The binder covered a stretch of beta strands on its target, along with an adjoining loop that carries a glutamate and two leucines. The target was small ribosomal subunit protein eS24 from Methanocorpusculaceae, and the binder was a 123-residue nanobody.

Target sequence: MEIKITSNTRNELLSRNELAFTASYDGATPARSDIGAKIAAMQNTPVENLILSPLKGRFGTRAVTGVARIYDTPEALKATEREFLIARGQPKAEKEE

Starting nanobody: ELQLVESGGGLVQAGGSLTVSCAASGFPIRYYLMGWSRQAPGKERELVAMITSGGSTKYADTVEGRFTISRDNAKNTLYLQMNSLKPEDTAMYYCVATGTRRVDGFPISHLYWGQGTQVTVSG

Here is the predicted structure of the unmutated complex.
């Protein structure tokens, strides 16, 4: 399984980094826990500081995409994920036309 | 376009009070996670306060009890009321908004920063 980090965005307000990634594999689809553990190892951070988004498969390929949210501390993760979910009652971001 | 413009900084004596403001244009602030960050000379940026779209607030330990974040959605303006100011509060104060962009269908943070307003506390 190969993981390519396609972006890394720092959110200072939430004390986290947000990593977009692609996981490519030859055999069976990797477990979410295996993907999370590999990303955590690549970023030199404990798995308890990391949460994954839902993963998306690519039609016709052996790859999945997602986002890893890596917090500075597990306390920030626990508080922020609940708080951020409440705050994300906001509508989709508007784009200028 | 999305813009944040801070104002209200200045020189104030220790123990005094000051309010800084952040006027937002190009987006309604009520839908965004907003905050204030500060950077003193030779120091890393520090989150000072934040307010969620639902109105929940959080503060850095160094300012809790002295600073109050608030917003006026009708004026599209974020405020930071600073009381009992100390020389250690001297910094450039930045307004920050967290929006989202979709990358391959996933929400990713996108941060908008103002240019900052200087607060200097003497004495």
């Amino acid at each position: 399984m190969e993981i390519k980090i396609t972006s890394n965005t720092r959110n200072e307000l939430l004390s986290r980094n947000e990593l977009a990634f692609t996981a490519s594999y030859d055999g069976a689809t990797p477990a979410r826990s295996d993907i999370g553990a590999k990303i955590a190892a690549m970023q030199n951070t404990p798995v308890e500081n990391l949460i994954l988004s839902p993963l998306k498969g690519r039609f016709g390929t052996r790859a999945v995409t997602g986002v890893a949210r890596i917090y500075d501390t597990p306390e920030a993760l626990k508080a922020t994920e609940r708080e951020f979910l409440i705050a994300r009652g906001q509508p989709k971001a508007e784009k200028e036309e | 376009e999305l813009q944040l413009v801070e104002s209200g900084g200045g020189l104030v004596q220790a123990g005094g009070s000051l309010t800084v403001s952040c006027a937002a244009s190009g987006f309604p602030i009520r839908y965004y996670l907003m905050g204030w960050s500060r950077q003193a000379p030779g120091k890393e940026r520090e989150l000072v306060a934040m307010i969620t779209s639902g109105g929940s607030t959080k503060y850095a330990d160094t300012v809790e009890g002295r600073f109050t974040i608030s917003r006026d959605n009708a004026k599209n303006t974020l405020y930071l009321q600073m009381n009992s100011l100390k020389p250690e509060d001297t910094a450039m104060y930045y307004c920050v908004a967290t929006g989202t962009r979709r990358v391959d269908g996933f929400p990713i943070s996108h941060l908008y920063w103002g240019q900052g307003t200087q607060v200097t506390v003497s004495g």

Numbering runs sequentially along each chain and follows no antibody scheme. At the start, the nanobody's L33, L47 and V96 gathered around target L13, while its R45 and W113 met target E12. Its CDR3 loop lay across the strands, reaching from target N11 and E18 to K56 and V67.

Every structure and outcome here was computed, and nothing was measured at the bench. Each mutant was built from and compared with the template, meaning the best design up to that point.

## Mutant 1: V96S/F106L

With V96S/F106L, the binder's predicted hold on the target loosened sharply. In CDR3, V96 had rested against target L13, and F106 against target K56, T65, G66 and V67. The mutant could not be placed reliably on the target. Both replacements removed nonpolar surface, a plausible cause, though their effects could not be separated.

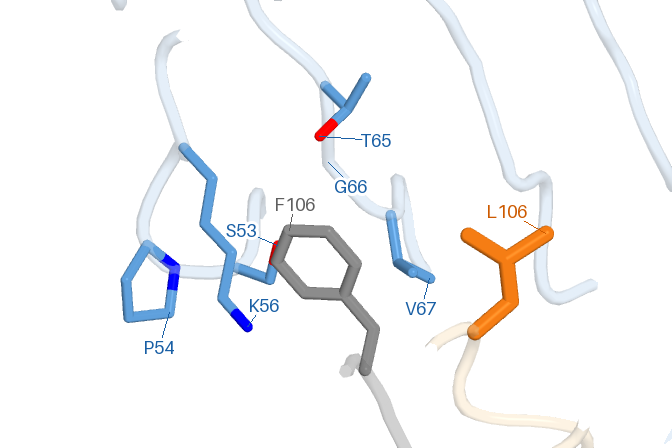
F106L laid onto the template's pose, with the old side chain in gray, the new one in orange and target residues, including K56 and V67, in blue. Here and below, any dashes link polar atoms that lie close in one sampled model; the text follows the consensus of the predictions, so the two can differ.

## Mutant 2: R102Q/L111H

Relative to the template, R102Q/L111H greatly weakened the modelled association. Of these CDR3 residues, R102 had made no lasting contact, whereas L111 had leaned on target N11. No dependable binding position emerged afterward. Losing the leucine was the likelier problem, although the pair did not isolate it.

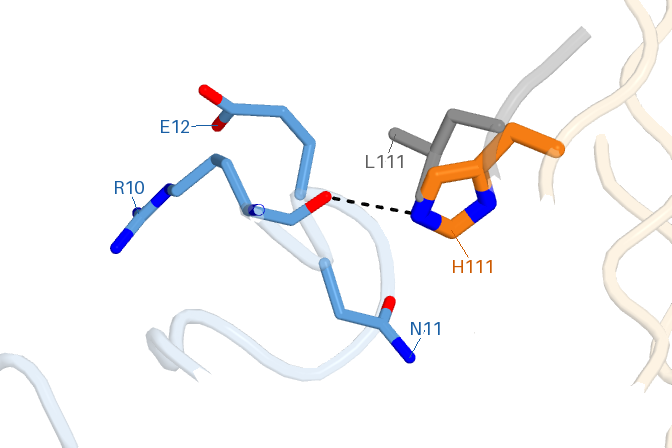
L111H beside target R10, N11 and E12.

## Mutant 3: Y31N/F106H

Predicted affinity improved after Y31N/F106H. Position 31 in CDR1 had no consistent contact as either residue. In CDR3, H106 kept the phenylalanine's contacts with target K56, T65, G66 and V67, and added hydrogen bonds to the T65 side chain and the backbone of T65 and G66. The binder also shifted, bringing its V103 against target A20 and its D104 against target T65.

Histidine offers a flat ring with nitrogens that can bond to a strand's polar groups. That probably explained the gain, though neither replacement was tried alone. Both were carried into the new template.

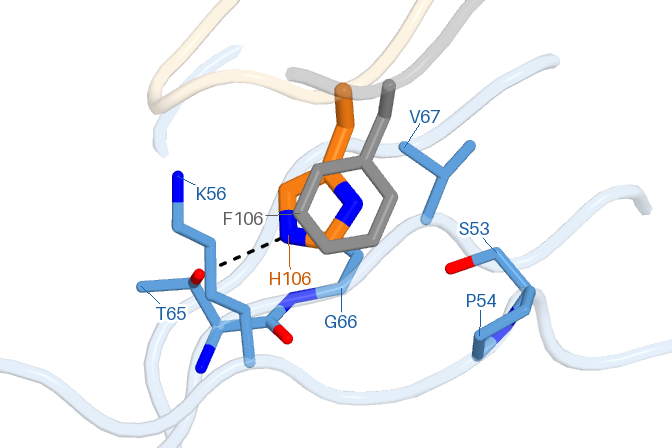
F106H among target K56, T65, G66 and V67.

## Mutant 4: G35V

Modelling G35V suggested far poorer binding. G35, at the end of CDR1, had only grazed target L13, and the valine version yielded no trustworthy complex. Glycine has no side chain, so a branched one may have crowded the space that received the target's leucine.

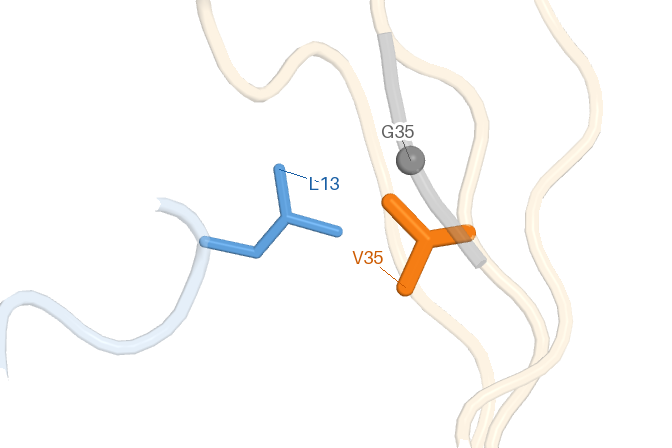
G35V next to target L13.

## Mutant 5: P28T

With P28T, the computed hold on the target was essentially unchanged. Neither proline nor threonine made steady contact from this CDR1 position, which fitted the neutral result. The template kept its proline.

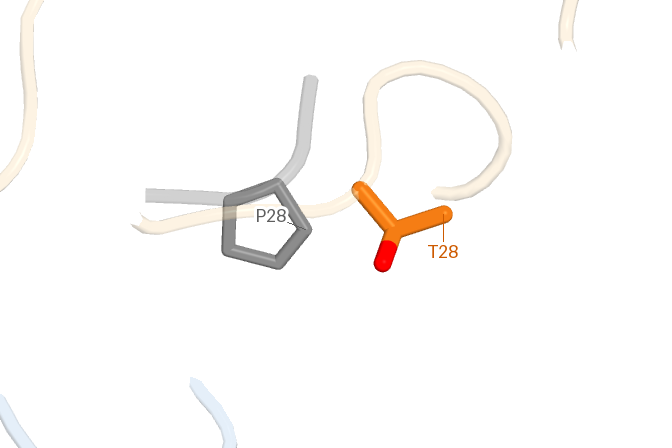
P28T, with no target residue near enough to be drawn.

## Mutant 6: H106F/I108P

Compared with the template, H106F/I108P weakened the predicted association severely. In CDR3, H106 had bonded to target T65 and G66, and I108 had lain against target T9 and V67. The mutant's position was too uncertain to read new contacts. Phenylalanine cannot make the histidine's side-chain bonds, and proline restricts the backbone, so either could have contributed.

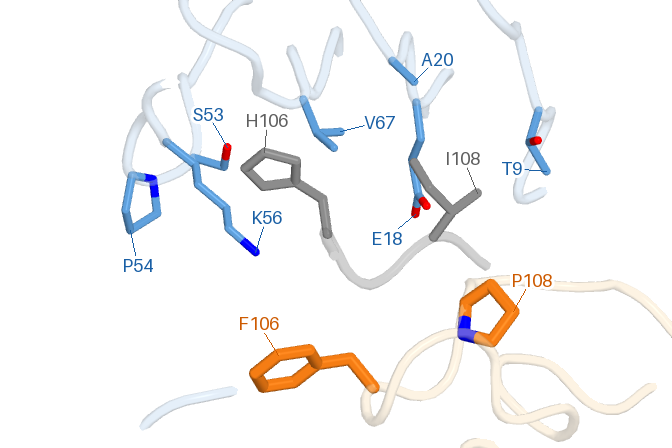
H106F/I108P overlaid on the template's pose, near target T9, K56 and V67.

## Mutant 7: H106F/S109D

Expected affinity fell steeply after H106F/S109D. Besides removing the histidine, this mutant altered CDR3's S109, which had hydrogen-bonded to target N11 and E18. No convincing arrangement of the two proteins remained. Aspartate would put a negative charge close to E18, so repulsion may have compounded the loss of the histidine's bonds.

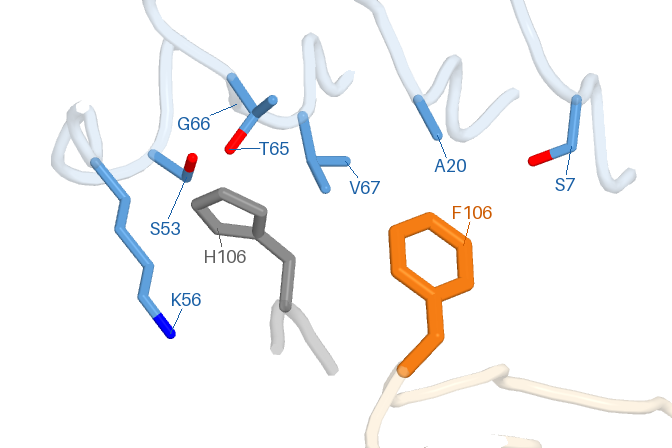
H106F set onto the template's pose, beside target K56, T65, G66 and V67.

## Mutant 8: L111D

The calculation for L111D pointed to much poorer binding. The binder's L111 had covered target N11, and with aspartate there the complex could not be modelled with confidence. This lone replacement showed that the position mattered, perhaps because a short, charged side chain is costly to shield from water where a leucine had fitted.

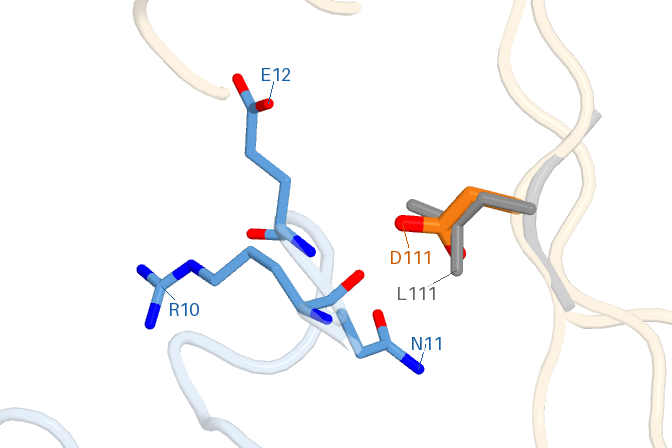
L111D superimposed on the template's pose, with target R10, N11 and E12.

## Mutant 9: H106V/I108Q

With H106V/I108Q, the modelled grip on the target slackened greatly. Both original CDR3 residues had touched target V67, and the mutant had no clear docking position. Valine lacks the histidine's ring and bonding groups, while glutamine brings a polar amide to a nonpolar contact. Either change might have been enough.

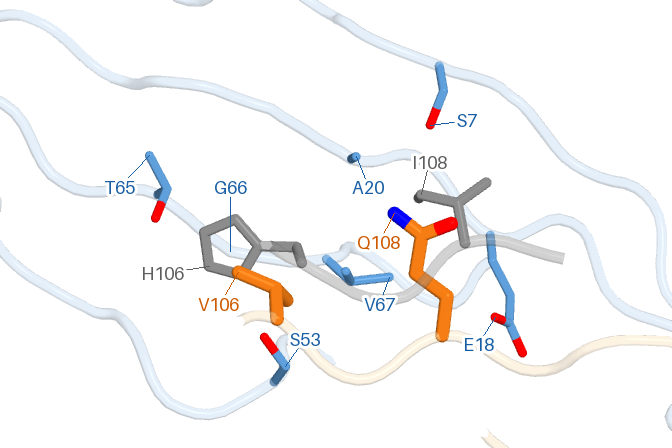
H106V/I108Q near target E18, A20, T65 and V67.

## Mutant 10: T98M

Against the template, T98M left the predicted association far weaker. T98 in CDR3 had brushed target N11 and L13, but the methionine version gave no reliable interface to inspect. Its long side chain may have been hard to accommodate there.

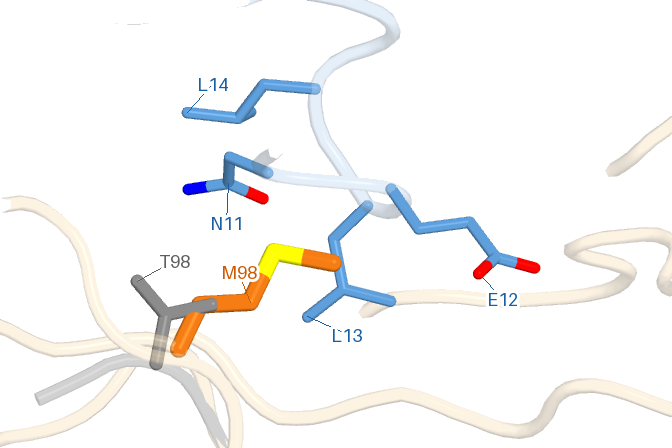
T98M placed on the template's pose, alongside target N11, E12, L13 and L14.

## Mutant 11: S56A

Computed affinity stayed about level after S56A. This CDR2 position had no persistent target contact before or after, so its hydroxyl appeared to add little. The replacement was not carried forward.

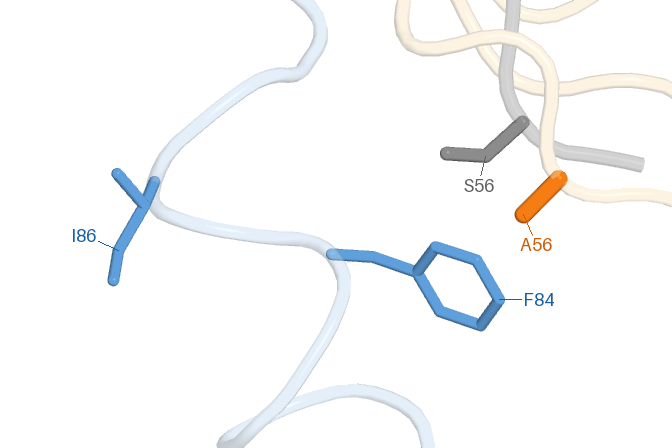
S56A with target F84 and I86.

## Mutant 12: T98L

Modelling T98L suggested roughly unchanged binding. Like threonine, leucine lightly touched target N11 and L13, and it also just reached L14. Binder L111 gained contact with target E12 and L13, while binder L33 lost its contact with target L14. These changes may have cancelled out, and the template kept T98. Since leucine was tolerated, bulk alone did not explain the methionine result; shape or reach may have mattered.

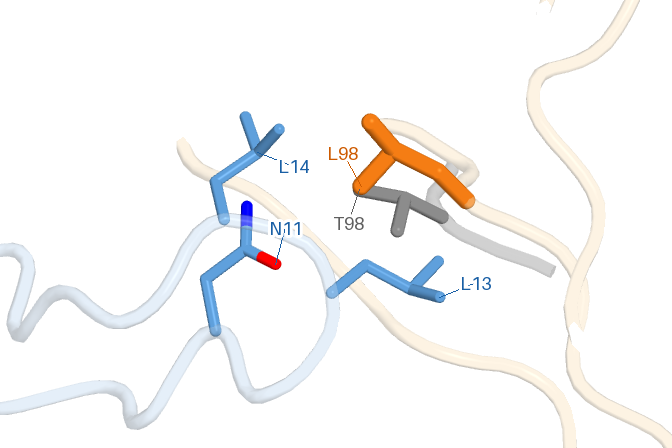
T98L beside target N11, L13 and L14.

## Mutant 13: K58N/S109Q

With K58N/S109Q, the binder's expected hold became much looser. K58 in CDR2 had only skimmed target A79, whereas binder S109 had bonded to target N11 and E18. The mutant could not be positioned with any certainty. Glutamine may have been too long to reproduce the serine's bonds, though a role for K58N could not be excluded.

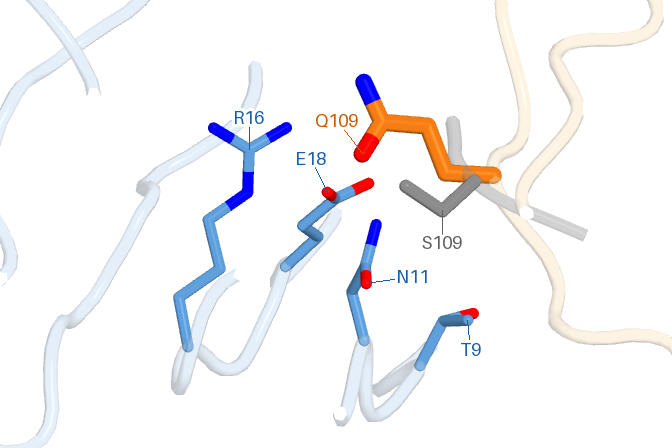
S109Q laid over the template's pose, near target T9, N11, R16 and E18.

## Mutant 14: I108H

Relative to the template, I108H drastically weakened the computed association. The binder's isoleucine had nestled against target T9 and V67, and no credible complex was found with histidine in its place. A wider, more polar ring probably suited this small patch poorly.

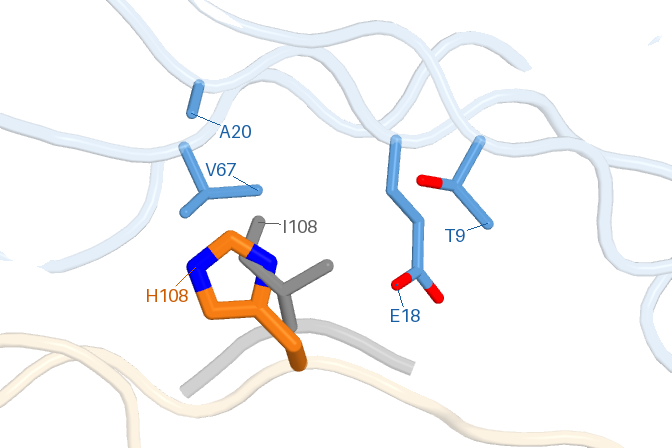
I108H among target T9, E18, A20 and V67.

## Mutant 15: I108V

Predicted affinity rose after I108V. Valine kept the contact with target V67 but gave up the one with T9, and elsewhere binder T52 came against target F84. Trimming one carbon while staying branched and nonpolar may have let the binder settle more comfortably, although the contacts did not fully explain the gain. This mutant became the template.

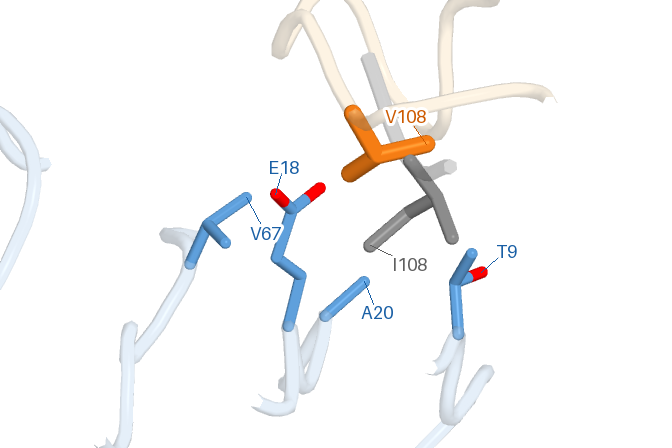
I108V among target T9, E18, A20 and V67.

## Mutant 16: T98S

The calculation for T98S suggested better binding. Where threonine had made only glancing contact with target N11 and L13, serine formed a hydrogen bond to N11. Without the methyl group, the hydroxyl was perhaps freer to turn toward its partner. Binder T52 lost contact with target F84, as did binder D104 with target T65, so neither contact seemed essential. T98S joined the template.

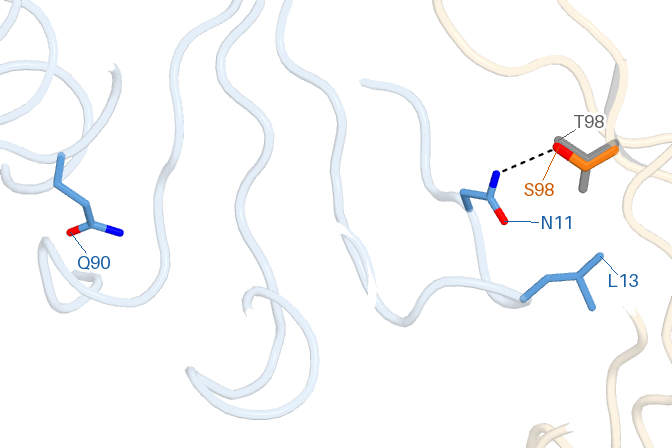
T98S with target N11, L13 and Q90.

## Mutant 17: H106F/L111D

With H106F/L111D, the predicted hold loosened dramatically. Binder H106 had bonded to target T65 and G66, and binder L111 had rested on target N11; the mutant gave no well-defined complex. L111D had already been very damaging alone in an earlier template, so the cost of restoring phenylalanine remained unclear.

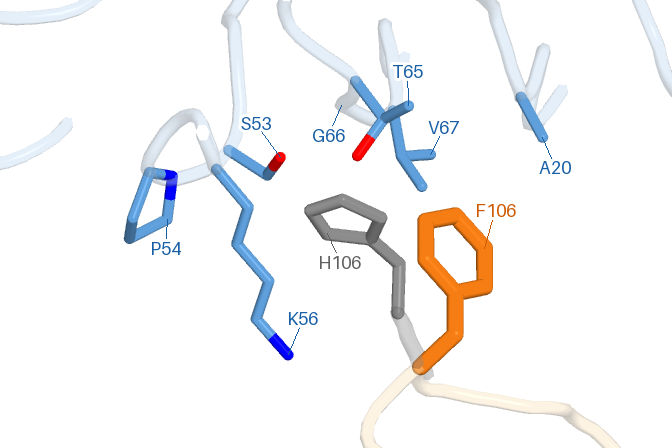
H106F mapped onto the template's pose, next to target K56, T65, G66 and V67.

## The best design

Mutant 16 was the best overall. It carried Y31N/T98S/F106H/I108V, had a confidently modelled interface, and was predicted to bind far better than the starting nanobody.

Final sequence: ELQLVESGGGLVQAGGSLTVSCAASGFPIRNYLMGWSRQAPGKERELVAMITSGGSTKYADTVEGRFTISRDNAKNTLYLQMNSLKPEDTAMYYCVASGTRRVDGHPVSHLYWGQGTQVTVSG

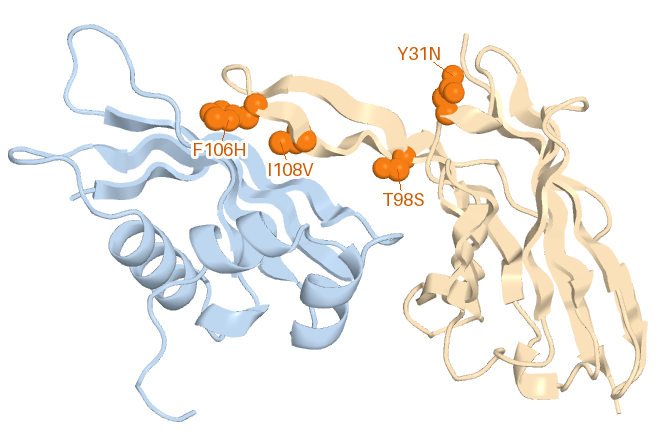
The whole final complex, with the target in pale blue, the binder in pale orange and the side chains that differ from the start as orange spheres.

## What this target wanted

The predictions favored a binder that cradled the target's loop and laid CDR3 across its strands. At the loop, binder L33, L47 and V96 made a nonpolar seat for target L13, with glycine preferred over valine at binder position 35. Target E12 formed a salt bridge with binder R45 and lay against W113. These contacts appeared in both the starting and final designs, though most were never probed.

Along the strands, the favored CDR3 had small hydroxyl side chains at 98 and 109, both bonding to target N11 and the latter also to E18. It had a nonpolar leucine at 111 over target N11, a compact valine at 108 against target V67, and a histidine at 106 combining ring contact with hydrogen bonds to target T65 and G66. Binder R101, V103 and G105 added contacts with target T9, A20 and K56, respectively.

Replacements at the binder's noncontacting positions 28 and 56 made little difference. The predictions argued most directly against valine at 35, methionine at 98, histidine at 108 and aspartate at 111, and less directly, through paired replacements, against giving up V96, H106 or S109. They favored modest changes that kept the nonpolar contacts snug and put a hydrogen-bonding group within reach of a partner on the target.